# Fitting an antibody to a charged helical face of NrdR

This site on NrdR, a transcriptional repressor from an Actinomycetes bacterium, mixes acidic and basic side chains with hydrophobic patches. A binder must cover the greasy surface without burying charges unpartnered. Every structure here is a prediction, and every binding outcome is computed rather than measured.

Target sequence: MHRFTTFERMDEVPLMITKTKGTRESFDRGKLISGVMAAAKGRPIDDDAVNALADSVEEELRLGGGGDVPSTRVGLAVLDRLRELDEVAYMRFASVYKNFDGAQDFQREAALLDKSPVS

Starting antibody Fv: VH: QVQLVQSGAEVKKPGASVKVSCKASGYTFDIYRINWVRQAPGQGLEWMGWILFYNGKTNYAQKVQGRVTMTADTSTSTAYMDLRSLRSDDTAVYYCARLSVYASSISGNFEAVWGQGTTVTVSS VL: DIVMTQTPLSLSVTPGQPASISCKSSQSLLNIIEFNDLYWYLQKPGQPPQLLIYEASNRASGVPDRFSGSGSGTDFTLKISRVEAEDVGIYYCMQYREDPYTFGQGTKVEIK

Predicted structure:
Amino acid sequence: MHRFTTFERMDEVPLMITKTKGTRESFDRGKLISGVMAAAKGRPIDDDAVNALADSVEEELRLGGGGDVPSTRVGLAVLDRLRELDEVAYMRFASVYKNFDGAQDFQREAALLDKSPVS
Amino acid sequence: QVQLVQSGAEVKKPGASVKVSCKASGYTFDIYRINWVRQAPGQGLEWMGWILFYNGKTNYAQKVQGRVTMTADTSTSTAYMDLRSLRSDDTAVYYCARLSVYASSISGNFEAVWGQGTTVTVSS
Amino acid sequence: DIVMTQTPLSLSVTPGQPASISCKSSQSLLNIIEFNDLYWYLQKPGQPPQLLIYEASNRASGVPDRFSGSGSGTDFTLKISRVEAEDVGIYYCMQYREDPYTFGQGTKVEIK
């Protein structure tokens, strides 16, 4: 339906992320990609796979109905894809995610993943 | 809408091979695993293995290790399962499926999806 | 391999009455982020399996609220609060915790 400009514009509307304490921020694809790349450091995962993962996550979050998205849902969406893509990257991301038990900035999470041992 | 559509029924003799196809549509499957699951007549479900479209990585169930090859063609979004040295106890319905469903799933588009099944009959 | 054990293997239910199916795993199904990798499927006659419950307790899209899942670790239960004719089929639990992914033996549910 060519007259559904609202639907066609949803990909351009910022996804809003709600952190545990109620603060809101817009979804940042660059921060998500940075976190995934840190978890995948040294793994046979190229930029195309990381971008496909980011696209998949964003698509799922937008299909969830356009409301605010809890930050924990973003982390889980990443973990869901990483688990299937590469188990080492999954374990790295999951271990940092579990330790923080909350809504952390993905850029800060990426820095911690660079230091985490492989389990 | 996500779908997995499989090739048609096959009748084979013992010792032959069968190749079942599974075409994915509805979104990109290059970062997801496609699992193969079979069901012998009157029996339960048995996992056979998976393939990851992205890099062709596979993992096979021990029972079929050495007789199965799973491949994928990302240009056609199609996975294949080739089972060799067929025996009568390989008679089953063969399914392809995306089995992963996680707590993050907030849309039906990212839940489990099963193909319609492909009946393979092995008889002399 | 993680062994999945279902009980009962067969269940005959009067329409409108509840049904309960147990699934026990030989190892814990809790993953690193403490969700259970336990799934319930219904296979209606002549059809592929269809997902009912993911991660032990979450209903899949379009599944009626008369279906509920519970349990954690090694002990899981699927409940149907009021069995209807369309619920006839074979119910499977499945673990997705580690390769090889395994299913319970199935529980056949029939209307009497």
């Amino acid at each position: 339906m060519h007259r559904f400009t609202t639907f066609e514009r949803m990909d351009e509307v910022p996804l809003m992320i709600t952190k545990t304490k109620g603060t809101r921020e817009s979804f940042d694809r660059g921060k998500l990609i940075s976190g995934v790349m840190a978890a995948a450091k040294g793994r046979p995962i190229d930029d195309d796979a990381v971008n496909a993962l980011a696209d998949s996550v964003e698509e799922e979050l937008r299909l969830g109905g356009g409301g605010d998205v809890p930050s924990t849902r973003v982390g889980l969406a990443v973990l869901d894809r990483l688990r299937e893509l590469d188990e080492v990257a999954y374990m790295r991301f999951a271990s940092v995610y579990k330790n923080f038990d909350g809504a952390q900035d993905f850029q800060r999470e990426a820095a911690l993943l660079d230091k985490s041992p492989v389990s | 809408q996500v779908q997995l559509v499989q090739s048609g029924a096959e009748v084979k003799k013992p010792g032959a091979s069968v190749k079942v196809s599974c075409k994915a549509s509805g979104y990109t499957f290059d970062i997801y695993r496609i699992n193969w699951v079979r069901q012998a007549p009157g029996q339960g479900l048995e996992w056979m293995g998976w393939i990851l479209f992205y890099n062709g990585k596979t993992n096979y169930a021990q029972k079929v290790q050495g007789r199965v090859t799973m491949t994928a063609d990302t240009s056609t979004s199609t996975a294949y399962m080739d089972l060799r040295s067929l025996r009568s106890d390989d008679t089953a319905v063969y399914y392809c499926a995306r089995l992963s469903v996680y707590a993050s799933s907030i849309s039906g588009n990212f839940e489990a999806v099963w193909g319609q099944g492909t009946t393979v009959t092995v008889s002399s | 391999d993680i062994v999945m054990t279902q009980t009962p293997l067969s269940l005959s239910v009067t329409p409108g009455q509840p049904a309960s199916i147990s699934c026990k795993s030989s190892q814990s199904l809790l993953n690193i982020i403490e969700f259970n990798d336990l799934y319930w499927y219904l296979q209606k006659p002549g059809q592929p399996p269809q997902l009912l419950i993911y991660e032990a307790s979450n209903r899949a899209s379009g599944v009626p609220d008369r279906f509920s899942g519970s349990g954690s670790g090694t002990d899981f239960t699927l409940k149907i609060s009021r069995v209807e004719a369309e619920d006839v089929g074979i119910y499977y639990c499945m673990q997705y915790r580690e390769d090889p992914y395994t299913f319970g033996q199935g529980t056949k549910v029939e209307i009497k």

HC and LC mark the antibody's heavy and light chains, each numbered sequentially; residues without a chain label belong to the target. Each trial modifies the working design, the best so far, and is compared with it.

## Trial 1: HC Leu52 to Phe, HC Ser100 to Phe, HC Ser105 to Gly

What do two rings and a glycine do?

Result: Predicted binding is weaker. Originally, HC Leu52 touches Leu85, HC Ser100 touches Glu84, and the HC Ser105 backbone hydrogen-bonds to Glu60. The rings may crowd these spots, but the variant cannot be placed reliably.

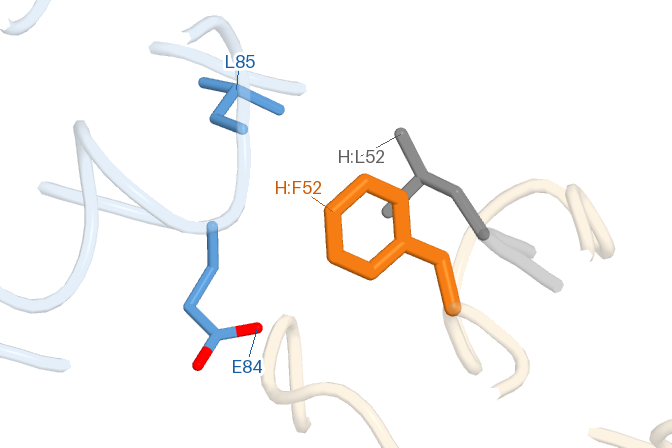
HC Leu52 to Phe near Glu84 and Leu85, with the old side chain gray, the new orange and target residues blue. Dashes in these pictures mark polar contacts in a single prediction; the discussion ignores those that don't recur across predictions.

## Trial 2: HC Asp30 to His, HC Ala103 to Gly, HC Ser104 to Glu

Can a negative charge move from CDR-H1 to CDR-H3?

Result: The substitutions are predicted to be tolerated, but are not kept. HC His30 gains contact with Ala52, perhaps offsetting the loss of HC Ala103's backbone bond to Arg73 and HC Ser104's packing against Leu76 and Ala77.

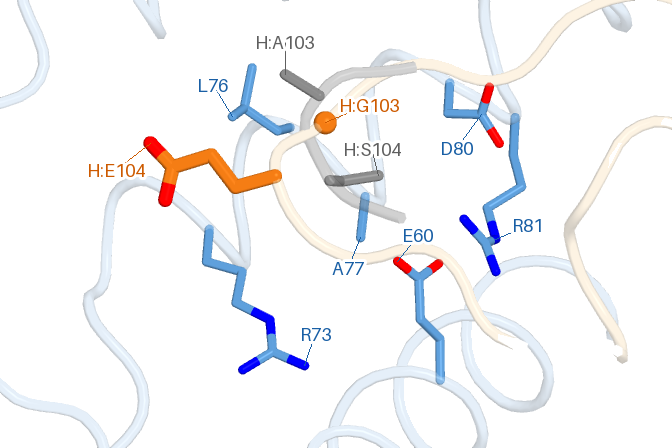
HC Ser104 to Glu and HC Ala103 to Gly near Arg73, Leu76 and Ala77.

## Trial 3: HC Ile31 to Glu, HC Ser105 to Gly, HC Phe110 to Arg

Can charges replace hydrophobic side chains?

Result: Predicted binding is much weaker, with no dependable pose. HC Ile31 had rested against Ala52, Leu53 and Arg81, and HC Phe110 against Glu59 and Glu60. Burying glutamate in the first, partly hydrophobic patch may be costly.

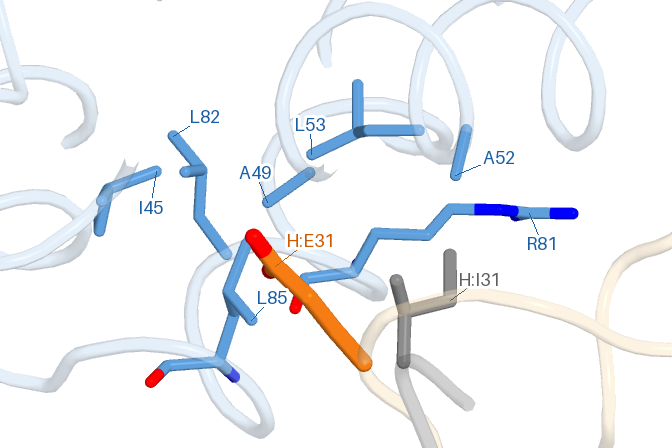
HC Ile31 to Glu, overlaid on the earlier pose near Ala52, Leu53 and Arg81.

## Trial 4: HC Tyr32 to Gln, HC Arg33 to Tyr, HC Ser104 to Tyr

What follows from redistributing tyrosines?

Result: This is predicted to be severely damaging. The new contacts are uncertain, but tyrosine cannot reproduce HC Arg33's salt bridges to Glu84 and Glu87. HC Tyr32's hydrogen bond to Arg81 is also at risk.

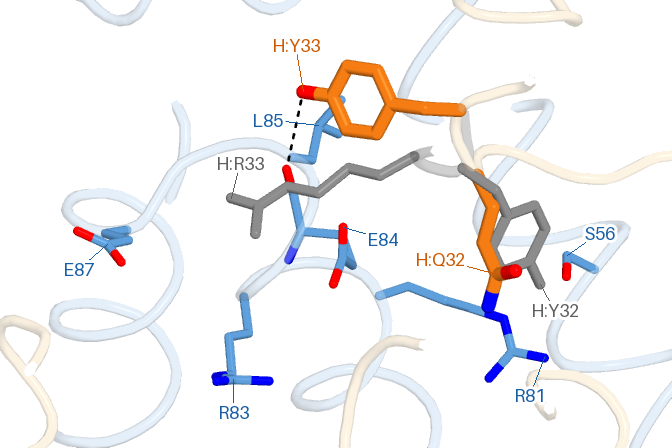
HC Arg33 to Tyr and HC Tyr32 to Gln near Arg81, Glu84 and Glu87.

## Trial 5: HC Ser104 to Glu, LC Ile33 to Tyr, LC Asp37 to Glu

How do three larger side chains fare?

Result: Predicted binding is far weaker, and no reliable pose emerges. LC Ile33 had contacted Leu79, Ala94 and Tyr97, while LC Asp37 paired with Arg83. Since trial 2 accommodates HC Glu104, suspicion falls on the CDR-L1 substitutions.

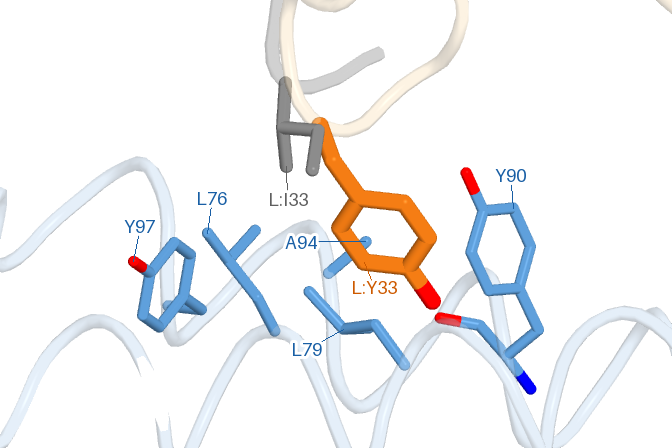
LC Ile33 to Tyr, overlaid on the earlier pose near Leu79, Ala94 and Tyr97.

## Trial 6: HC Leu52 to Tyr, HC Ser104 to Asp, LC Asp37 to Gly

What if an aspartate changes chains and CDR-H2 gains a ring?

Result: The combination is predicted to be very damaging. Glycine cannot keep LC Asp37's salt bridge to Arg83, and tyrosine may fit poorly against Leu85. Without a trustworthy pose, both explanations remain tentative.

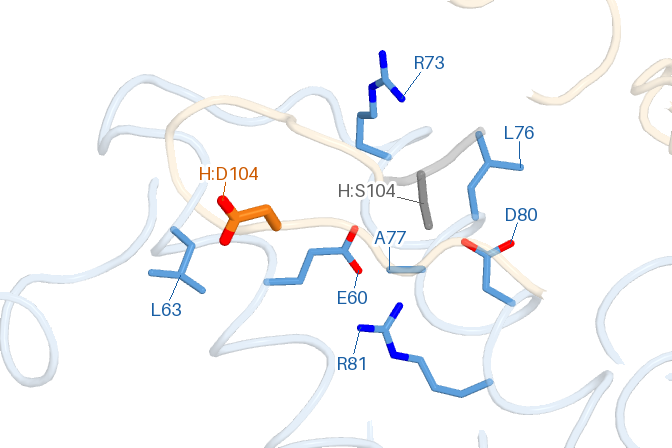
HC Ser104 to Asp, overlaid on the earlier pose near Glu60, Leu76 and Ala77.

## Trial 7: HC Thr28 to His, HC Lys57 to Arg, LC Glu34 to Gly

What comes of adding histidine and arginine while removing an acid?

Result: Predicted binding is stronger, and this becomes the working design. Neither HC position previously held a steady contact. Now HC His28 lies against Asp55 and Ser56 and hydrogen-bonds to the Ala52 and Ser56 backbones, while HC Arg57 pairs with Glu87. Together these gains plausibly outweigh losing LC Glu34's salt bridge to Lys98.

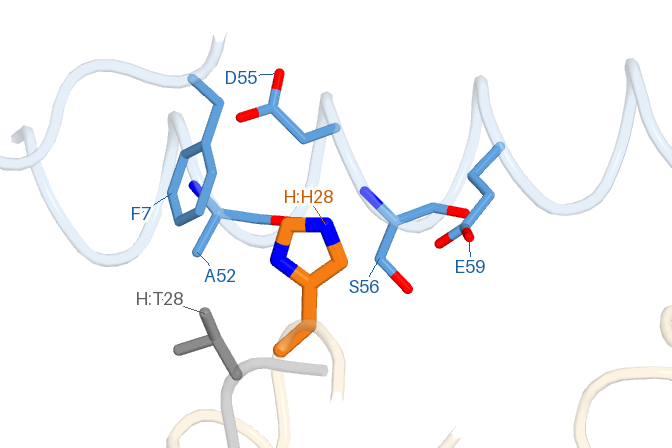
HC Thr28 to His near Ala52, Asp55 and Ser56, with the old binder overlaid on the new pose.

## Trial 8: HC His28 to Arg, HC Tyr102 to Ser, LC Ser28 to Met

Can other polar groups stand in for two rings?

Result: Predicted binding is much weaker, and the pose shifts. HC Arg28 lacks histidine's hydrogen bonds to the target backbone. HC Ser102 bonds to Asp80 but gives up tyrosine's Leu79 packing and Tyr90 hydrogen bond. Either loss could matter; LC Met28 makes no lasting contact.

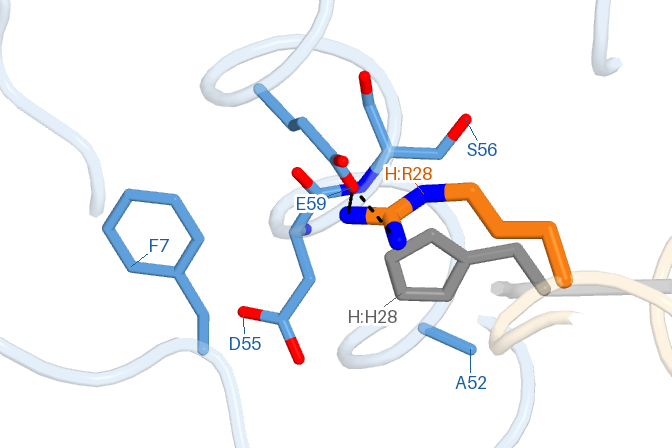
HC His28 to Arg near Ala52, Asp55 and Ser56.

## Trial 9: HC Leu52 to Lys, HC Tyr102 to Val, LC Arg97 to Lys

Do two lysines and a valine suit this surface?

Result: They are predicted to be highly damaging. HC Val102 only grazes the target, suggesting that tyrosine's reach matters. HC Lys52 trades packing against Leu85 for a bond to its backbone, LC Lys97 scarcely reaches Arg83, and HC Arg57 loses its salt bridge.

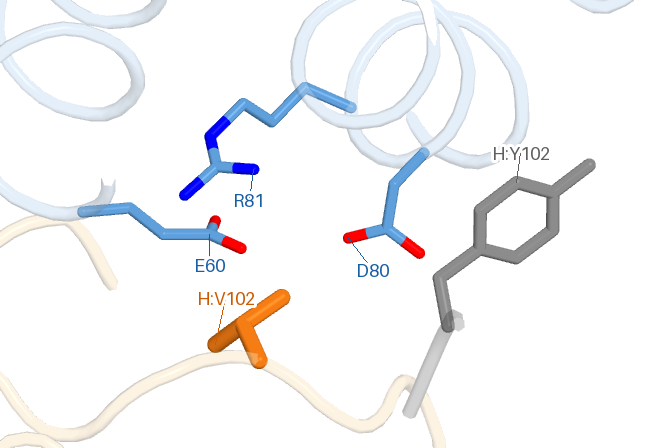
HC Tyr102 to Val near Glu60, Asp80 and Arg81, with the old binder overlaid on the new pose.

## Trial 10: HC Leu52 to Tyr, HC Phe110 to Tyr, LC Ile33 to Leu

What happens when shapes change but charges do not?

Result: Predicted binding is far weaker. The original side chains lie against Leu85 (HC Leu52), Glu59 and Glu60 (HC Phe110), and Leu79 and Tyr97 (LC Ile33). Exact shape may matter, but the variant's placement is too uncertain to show where.

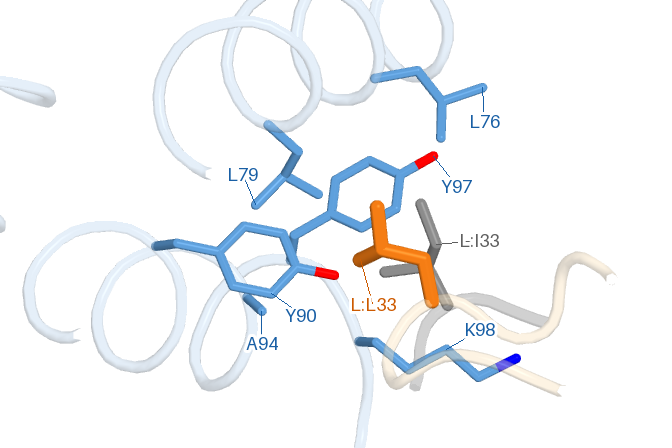
LC Ile33 to Leu, overlaid on the earlier pose near Leu79 and Tyr97.

## Trial 11: HC Asp30 to Ser, HC Arg33 to Val, HC Ser104 to Thr

What if CDR-H1 sheds two charges and CDR-H3 gains a methyl?

Result: This is predicted to be strongly damaging, leaving the pose unresolved. Valine cannot replace HC Arg33's salt bridge to Glu87, and threonine might crowd the spot where HC Ser104 meets Glu60, Leu76 and Ala77.

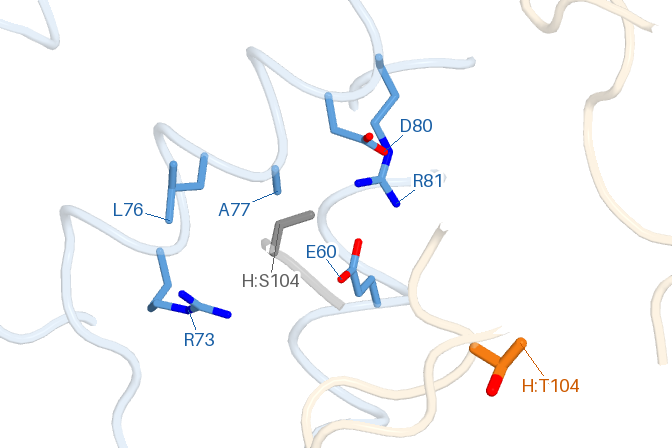
HC Ser104 to Thr, overlaid on the earlier pose near Glu60, Leu76 and Ala77.

## Trial 12: HC Ile31 to Phe, HC Tyr54 to Val, LC Ser28 to Asn

Can one loop gain a ring while another loses one?

Result: The set is predicted to be tolerated, and the working design stays unchanged. HC Phe31 keeps isoleucine's contacts with Ala52, Leu53, Arg81 and Leu85. HC Val54 loses tyrosine's bonds to the Pro44 and Asp46 backbones, possibly offset by HC Arg57 bonding to the Leu85 backbone. LC Asn28 has no steady partner.

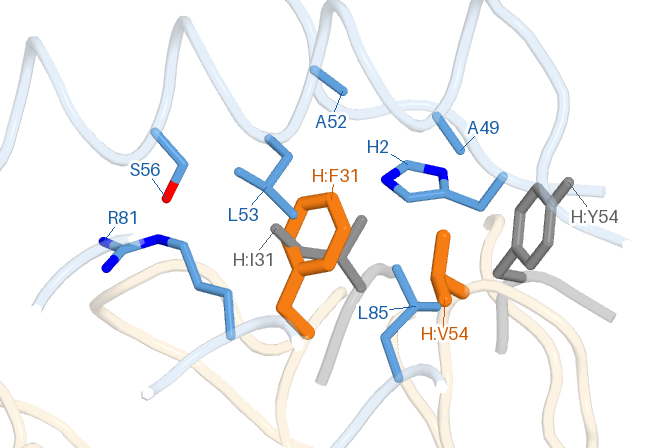
HC Ile31 to Phe and HC Tyr54 to Val near Ala49, Ala52, Arg81 and Leu85.

## Trial 13: HC Ile31 to Leu, HC Ser105 to Lys, LC Arg97 to Asn

Can a positive charge move from CDR-L3 to CDR-H3?

Result: Predicted binding is much weaker, with no credible pose. The earlier contacts offer little explanation: leucine remains hydrophobic, HC Ser105 holds Glu60 through its backbone, and asparagine removes a like charge beside Arg83.

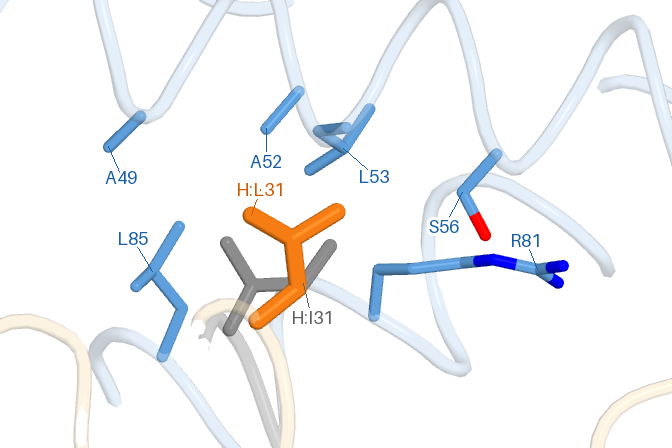
HC Ile31 to Leu, overlaid on the earlier pose near Ala52, Leu53 and Leu85.

## Trial 14: HC Arg33 to Lys, LC Tyr96 to Arg, LC Arg97 to Leu

What does rearranging the basic residues do?

Result: This is predicted to be advantageous, and all three substitutions are kept. LC Arg96 exchanges tyrosine's Glu84 contacts for a salt bridge to Asp80, although it sits near the positive Arg83. LC Leu97 removes a like charge there and bonds to Arg83 through its backbone. HC Lys33 still holds Glu84, while both HC salt bridges to Glu87 disappear. Better pairing around Asp80, which HC Ser100 now hydrogen-bonds, may explain the gain.

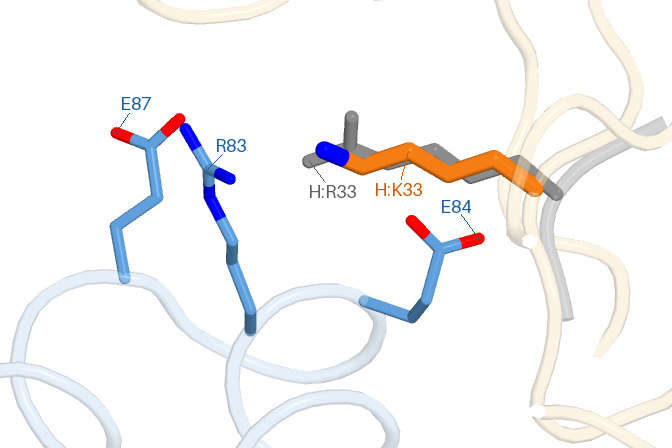
HC Arg33 to Lys near Arg83, Glu84 and Glu87.

## What does this target want from a binder?

The best design combines trials 7 and 14. Its predicted binding is far stronger than the starting antibody's, with moderate confidence in the modelled interface.

Final sequence: VH: QVQLVQSGAEVKKPGASVKVSCKASGYHFDIYKINWVRQAPGQGLEWMGWILFYNGRTNYAQKVQGRVTMTADTSTSTAYMDLRSLRSDDTAVYYCARLSVYASSISGNFEAVWGQGTTVTVSS VL: DIVMTQTPLSLSVTPGQPASISCKSSQSLLNIIGFNDLYWYLQKPGQPPQLLIYEASNRASGVPDRFSGSGSGTDFTLKISRVEAEDVGIYYCMQRLEDPYTFGQGTKVEIK

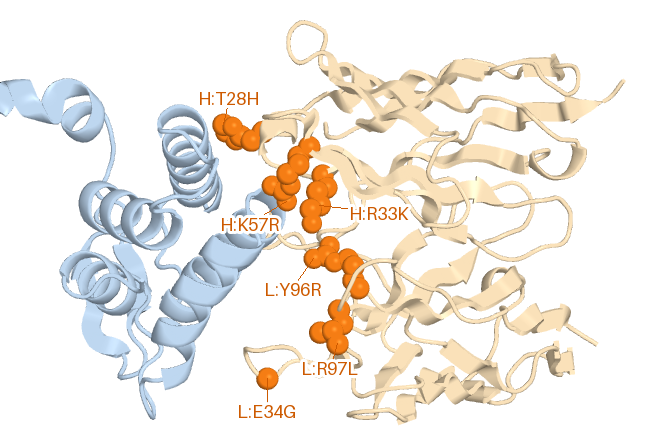
The final complex, with the target pale blue, the binder pale orange and substituted side chains as orange spheres.

The predictions favor polar partners for the target's charged helix: LC Arg96 and HC Ser100 for Asp80, HC Tyr32 for Arg81, LC Asp37 for Arg83, and a long basic residue such as HC Lys33 beside Glu84. HC Tyr102 lays a ring against Asp80, while HC His28 and HC Arg57 hydrogen-bond to Glu59 and the Leu85 backbone, respectively.

They also favor hydrophobic cover: HC Ile31 and HC Leu52 around Leu85, HC Ile106 against Val57, Leu61 and Val74, and LC Ile33 on Leu79.

Because substitutions always come in threes, individual warnings are inferences. The predictions discourage shrinking HC Tyr102, neutralizing HC position 33, putting rings or charge at HC position 52, and altering LC Ile33 or LC Asp37. Salt bridges to Lys98 and Glu87 appear dispensable when other contacts take their place.